Client: What is the target, and where does the binder sit?

Consultant: It is a DUF2577 domain-containing protein from an unclassified Sporosarcina, possibly just one domain. The binder, a nanobody, covers an acidic loop and neighboring strands bearing hydrophobic side chains. All structures and changes in binding here are computed, not measured.

Client: These are the starting sequences, with the nanobody numbered sequentially along its chain.

Target: MQLGKEVQNEGDAYSKMAKFIRKQGRNETSTMTFGRIVSAPPEIEMKVDHDDEVYDKGDIYIAERLTAHKRRADITGLVIASPMTANGLGPHTHKLESISLKEAEIFYLDELKEGDRVLVEWDEDNMKFIIIDRVVSYK

Nanobody: EVQLQASGGGLVQAGGSLRLSCAASRSLERFRTTGWYRQAPGKQRELVASIRFSGKPRYPDSVKGRFAISRDNAENTVYLQMNSLKPEDTAVYYCNTKLGLDEEFWGQGTQVTVSS

Computed backbone of the complex, before any changes:
């Protein structure tokens, strides 16, 4: 098998060789691509880039952090200050206090919505797409 | 590598039926999707039926209720039953399958012609 021929020499031959190498190289076994949410959960629908099929909730796992969910946490380091200026009496200050909330519930409400751009993985063993995270680009 | 062999096209009168077949060289159970597309002269290729790995089919409105896709895993074959054919169904029909994330395979086209 011949490798390394100049790109576009005779065109077809080099292109066929390059395509073959990509298939055999397999360190390109990326199972990830991008998608876009076309219908929001719970009746989620998603299109995957370069694929004209629409996948639905039966085809999709979603990372829990992208759903409405809650966590329990201890929260420390809250500082409450209530400065007060007394007219003619000079300023009063209040001691800054640190408080802790133990076993607080934090509700995460930023779930997937229509139009969201997502990173997805194809899990061939389970024949599912896994939505891993929401992605953005800055302009 | 997946080889797809499409067959079953032909000439039929309006209101008639045809059954297209797409035989695959490998087991169909691990394909992400298998589908039928058509392209009429001067038109873009369009999906007319797909079946996902789960066996769940999907159809555009233009053929829903008239076309039915099915899969025979024992024969490694996907079928498109086309009923109540109309002249606007005239096109070259292609089968397609998707494997894994980035592999896509196409069969040869088969001509379907519906006369009025």
């Amino acid at each position: 098998m011949q490798l390394g021929k100049e790109v576009q020499n005779e065109g077809d031959a080099y292109s066929k060789m390059a395509k073959f190498i990509r298939k055999q190289g397999r360190n390109e076994t990326s199972t990830m691509t991008f998608g876009r949410i076309v219908s929001a959960p719970p009746e989620i629908e998603m299109k995957v880039d370069h694929d004209d099929e629409v996948y639905d909730k039966g085809d999709i796992y979603i990372a829990e952090r992208l759903t409405a969910h809650k966590r329990r946490a201890d929260i420390t380091g809250l500082v409450i200050a209530s400065p007060m200026t007394a007219n003619g009496l000079g300023p009063h200050t209040h001691k800054l206090e640190s408080i802790s909330l133990k076993e607080a519930e934090i509700f995460y409400l930023d779930e997937l919505k229509e139009g969201d751009r997502v990173l997805v993985e194809w899990d061939e063993d389970n024949m599912k797409f896994i939505i891993i995270d929401r992605v953005v680009s800055y302009k | 590598e997946v080889q797809l062999q499409a067959s079953g096209g032909g000439l039929v009168q309006a209101g008639g039926s045809l059954r297209l077949s797409c035989a695959a060289s490998r087991s169909l159970e691990r394909f992400r999707t298998t589908g039928w597309y058509r392209q009429a002269p001067g038109k873009q290729r369009e999906l007319v039926a797909s079946i996902r790995f789960s066996g769940k089919p999907r159809y555009p409105d233009s053929v829903k209720g008239r076309f039915a896709i099915s899969r025979d895993n024992a024969e490694n074959t996907v079928y498109l039953q086309m009923n109540s054919l109309k002249p606007e169904d005239t096109a070259v029909y292609y089968c397609n399958t998707k494997l894994g994330l980035d592999e896509e395979f196409w069969g040869q086209g088969t001509q379907v012609t519906v006369s009025s």

Each design mutates the baseline, the best nanobody so far. What does R52→M in CDR2 do?

Consultant: It is predicted to bind more weakly. Binder R52 forms salt bridges with target E53, D56 and D59 and hydrogen-bonds to the V54 backbone. Methionine only rests against target Y55 and D59, and the pose shifts. Losing charge beside three carboxylates probably costs binding, so the baseline stays.

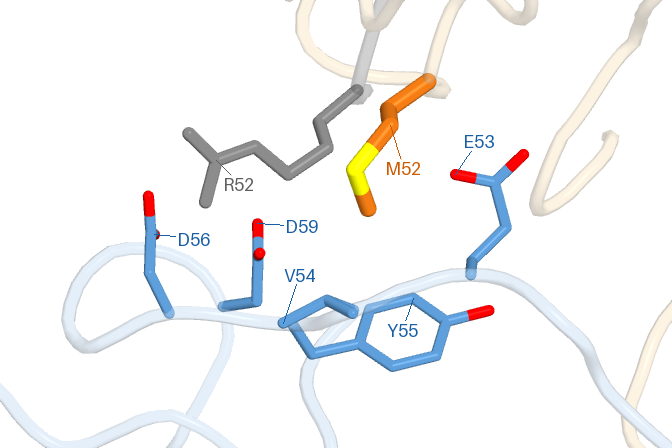
R52→M beside target E53, D56 and D59, with the old side chain gray, the new orange and the target blue. Each close-up shows one of several predicted models, with close polar atoms joined by dashes; the text follows the consensus of the predictions, so the two can differ.

Client: And R30→Y with R32→Q, in CDR1?

Consultant: Predicted binding is greatly reduced. Binder R30 hydrogen-bonds to the target's E124 backbone and lies against M127. Binder R32 pairs with target D51, hydrogen-bonds to Y55 and packs against Y55, W122 and F129. The variant cannot be placed reliably, and neither mutation can be singled out.

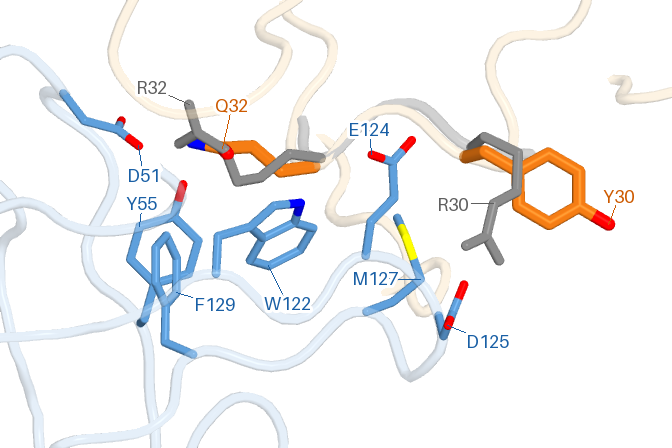
R30→Y and R32→Q laid onto the earlier pose, near target D51, W122 and M127.

Client: What about L99→F in CDR3?

Consultant: Predicted affinity increases, making this the new baseline. Neither side chain touches the target consistently, so the contacts don't explain the gain.

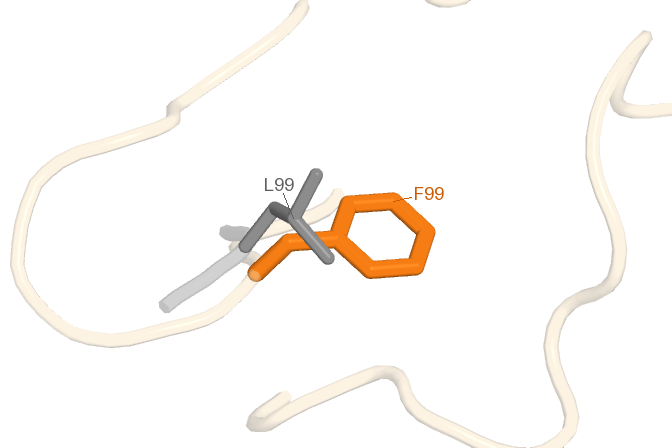
L99→F, with no target residue close enough to draw.

Client: How does R30→Y fare alone?

Consultant: It is computed to be unfavorable and is dropped. The hydrogen bond to the target's E124 backbone disappears, tyrosine only grazes M127, and the pose moves. Arginine's long, flexible reach seems to suit this spot better.

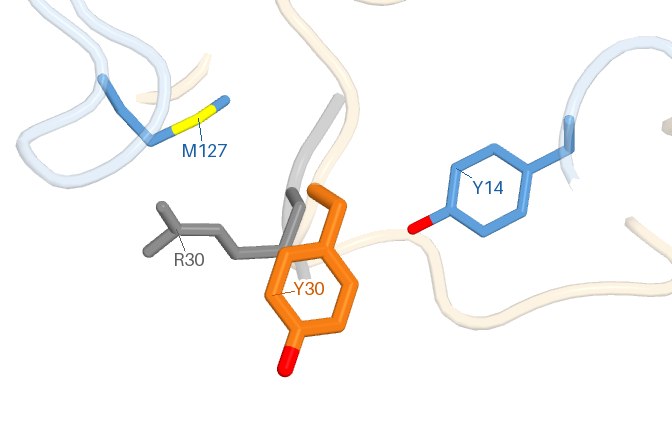
R30→Y near target Y14 and M127, with the old binder laid onto the new pose.

Client: What about R32→Q with L101→I in CDR3?

Consultant: Predicted affinity decreases sharply. Isoleucine keeps leucine's contacts with target T31, M32, T33 and W122. In a shifted pose, glutamine retains only W122, losing D51, Y55 and F129. That casts suspicion on R32→Q without isolating it.

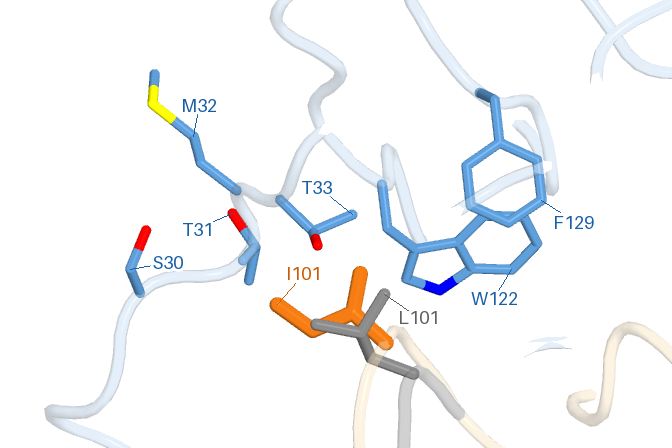
L101→I beside target T31, M32, T33 and W122.

Client: And R52→H with G100→L in CDR3?

Consultant: This design is far inferior by the score, with no dependable binding arrangement. Histidine is shorter and mostly neutral, a poor replacement for arginine's salt bridges. Leucine might also crowd target W122 and E124, which glycine just brushes.

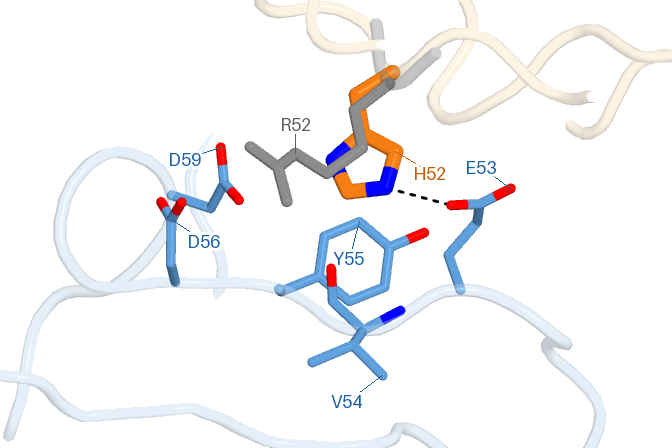
R52→H near target E53, Y55, D56 and D59.

Client: What happens with R32→L and R52→N?

Consultant: The pair is predicted to bind much more weakly. Leucine still meets target W122 and F129 but loses D51 and Y55. Asparagine touches target E53 and hydrogen-bonds to D59, without salt bridges. Binder F53 gains packing as the pose shifts, apparently too little to offset two lost charges.

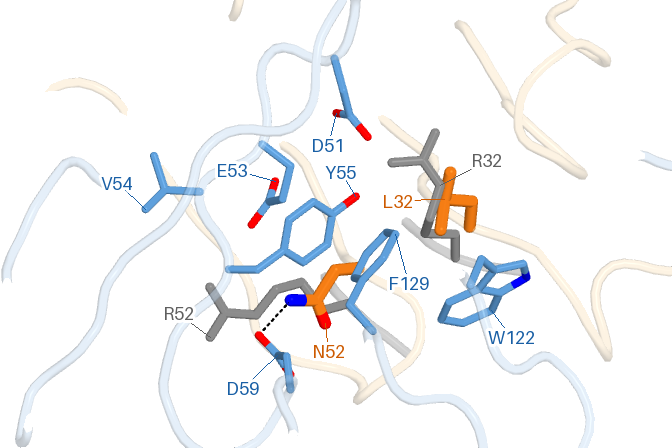
R32→L and R52→N near target D51, E53, D59 and W122.

Client: And S50→R with F53→L, both in CDR2?

Consultant: They are computed to be strongly unfavorable, and the placement becomes uncertain. Binder S50 hydrogen-bonds to target E53, while binder F53 leans on target M127. Arginine may be too bulky despite its suitable charge, or the lost ring may matter.

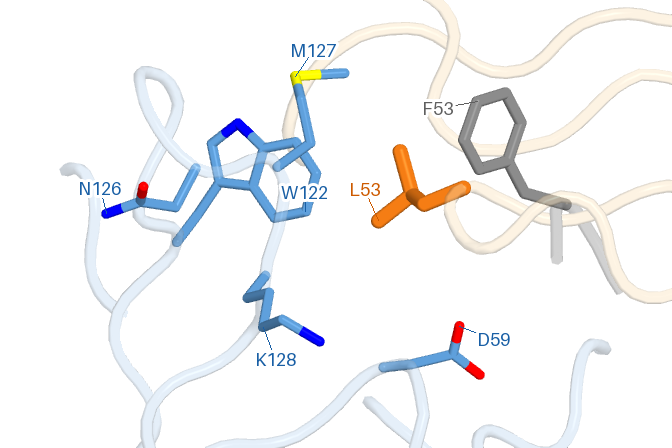
F53→L near target W122 and M127.

Client: What about R58→N in CDR2?

Consultant: Predicted binding is reduced. Arginine lies against target V54, whereas asparagine only skims D52 and E53. Lost reach or lost charge near this acidic loop could be responsible.

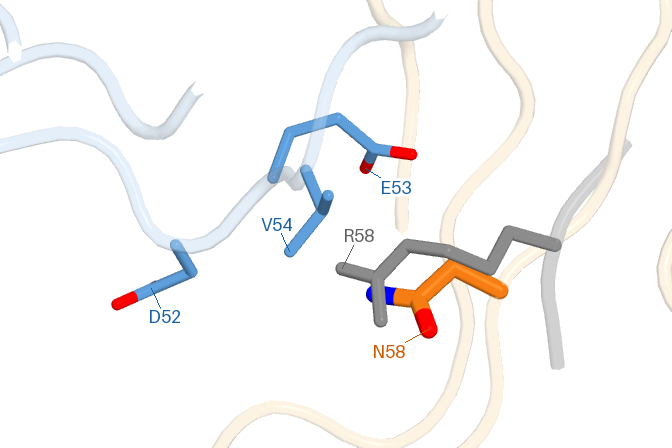
R58→N beside target D52, E53 and V54.

Client: And L101→I alone?

Consultant: Predicted binding is essentially unchanged, so leucine stays. Isoleucine covers the same target patch and adds S30. Either hydrophobic shape seems to fit, which points to R32→Q as the main liability in their earlier pairing.

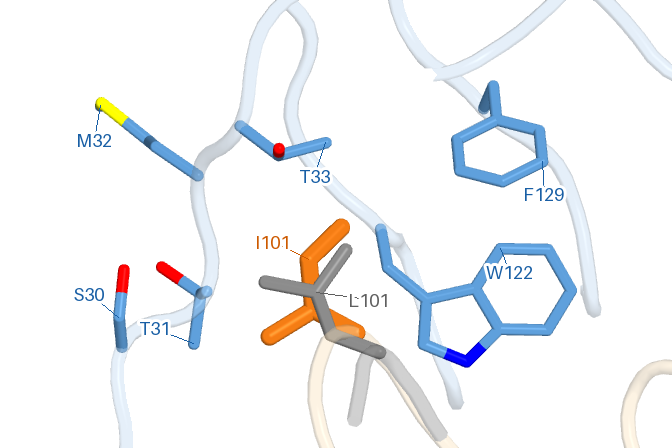
L101→I among target S30, T31, M32, T33 and W122.

Client: How about R32→D with F53→L?

Consultant: Predicted affinity falls steeply, and no trustworthy pose emerges. Aspartate would put negative charge where arginine pairs with target D51, plausibly repelling it. The share due to F53→L, beside target M127, is unresolved.

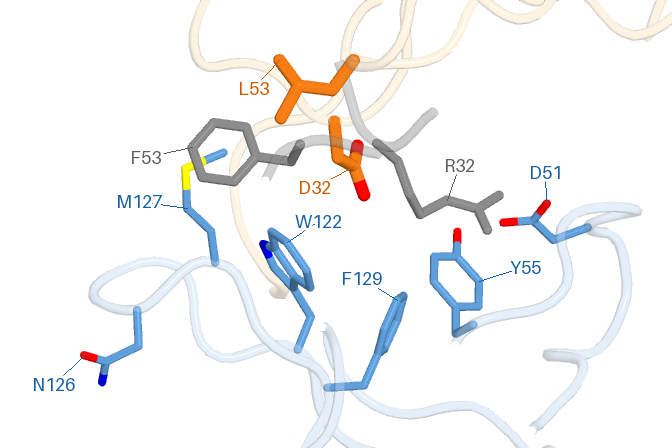
R32→D and F53→L near target D51, W122 and M127.

Client: And F53→Y with K56→R, in CDR2?

Consultant: This design is predicted to bind more tightly and becomes the baseline. Binder R56 keeps lysine's salt bridge to target D56, adds one to D59 and hydrogen-bonds to the G58 backbone. Tyrosine touches target M127 only lightly. Arginine's broader bonding may help, but the pose shifts, trading contacts elsewhere, and neither mutation is isolated.

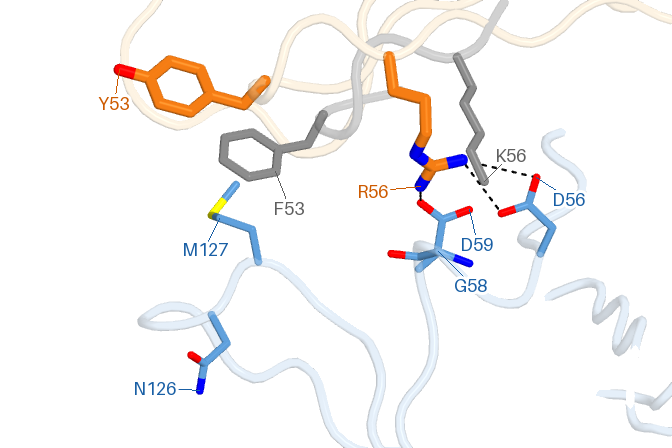
F53→Y and K56→R near target D56, G58, D59 and M127.

Client: What does R52→I do?

Consultant: It is computed to be highly unfavorable. Salt bridges to target E53 and D59 and the V54 backbone hydrogen bond give way to simple packing against E53, in an altered pose. As with methionine, a nonpolar side chain seems ill suited to these acids.

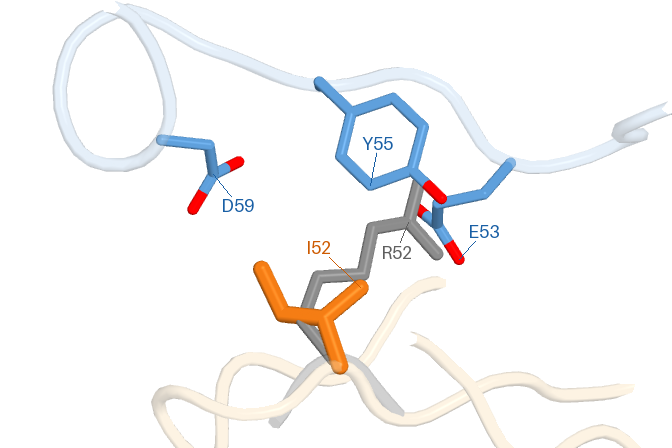
R52→I near target E53, Y55 and D59, with the old binder laid onto the new pose.

Client: And S50→H with G100→I?

Consultant: Predicted binding is much reduced, and the nanobody's position is unreliable. Both mutations enlarge small residues, one bonded to target E53, the other close to W122 and E124. Crowding at either is plausible.

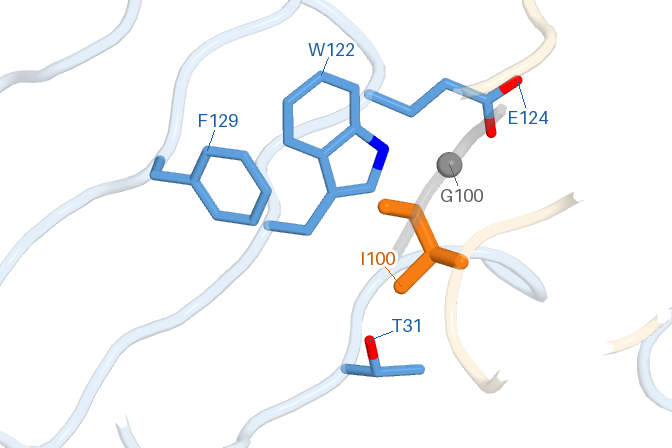
G100→I near target T31, W122 and E124.

Client: What about L28→N with T33→V, in CDR1?

Consultant: The pair is superior by the score and is carried forward. Binder position 28 has no lasting target contact either way. Valine keeps threonine's contact with target E53 and adds Y55, perhaps because a methyl suits that ring better than a hydroxyl. Binder R52 regains target Y55 and D56, while binder R56 loses its D59 salt bridge. The credit cannot be divided.

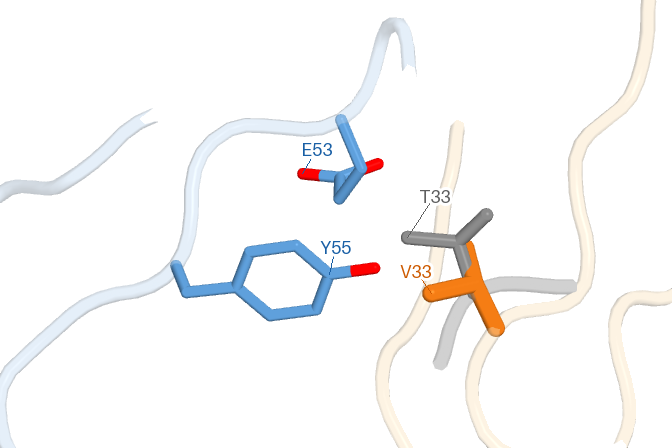
T33→V beside target E53 and Y55, with the old binder laid onto the new pose.

Client: And R52→T with R56→K?

Consultant: Predicted affinity decreases. Lysine preserves the salt bridge to target D56. Threonine keeps arginine's packing and hydrogen-bonds to target D59, but three salt bridges vanish, the likelier cause. Binder Y37 and K98 also lose their bonds to target D52.

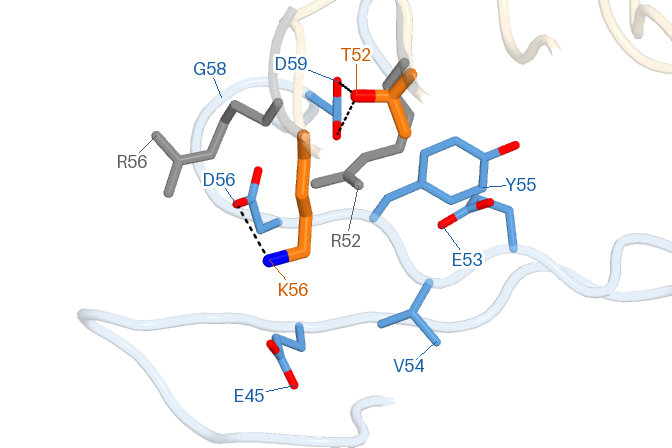
R52→T and R56→K near target E53, Y55, D56 and D59.

Client: How about R52→G with S54→R, in CDR2?

Consultant: This design is predicted to bind far more weakly. Glycine scarcely reaches target E53. Binder S54 hydrogen-bonds to target D59; its replacement forms a salt bridge there and several backbone hydrogen bonds, but approaches the target's positive K128. The pose shifts, and the relocated charge apparently cannot replace binder R52.

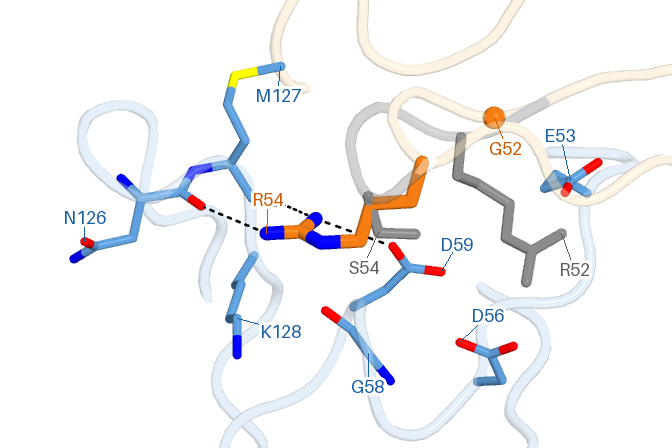
R52→G and S54→R near target E53, D59 and K128.

Client: Which design is best overall?

Consultant: The one carrying L28→N, T33→V, F53→Y, K56→R and L99→F. Its predicted binding is greatly improved over the start, with a confidently modelled interface.

Final nanobody: EVQLQASGGGLVQAGGSLRLSCAASRSNERFRVTGWYRQAPGKQRELVASIRYSGRPRYPDSVKGRFAISRDNAENTVYLQMNSLKPEDTAVYYCNTKFGLDEEFWGQGTQVTVSS

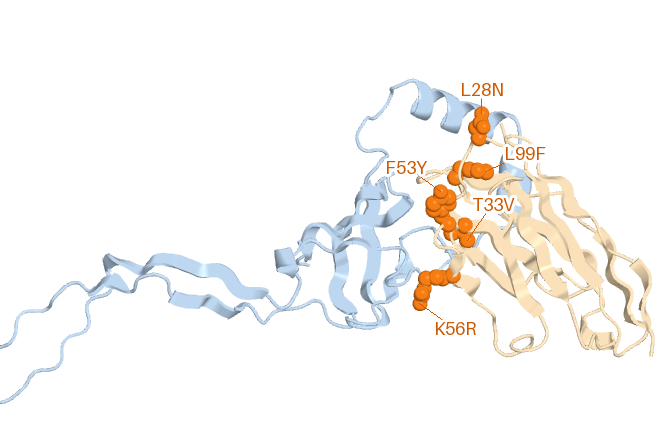
The final complex, with the target pale blue, the binder pale orange and changed side chains as orange spheres.

Client: So what does this target want from a binder?

Consultant: The predictions favor long, positive side chains facing its acids. Above all, that means binder R52 against target E53, D56 and D59, and binder R32 joining D51 to the aromatic Y55, W122 and F129. Binder R30 and R58 also appear worth keeping, while R56 and K98 supply further salt bridges.

Binder position 101 accepts leucine or isoleucine against the target's hydrophobic patch. Phenylalanine is favored at 99, for unclear reasons; valine at 33 and tyrosine at 53 are supported only within paired mutations.

The predictions argue against removing the charge at binder 32 or 52 and, more tentatively, against enlarging S50 or G100 or replacing the ring at 53 with leucine.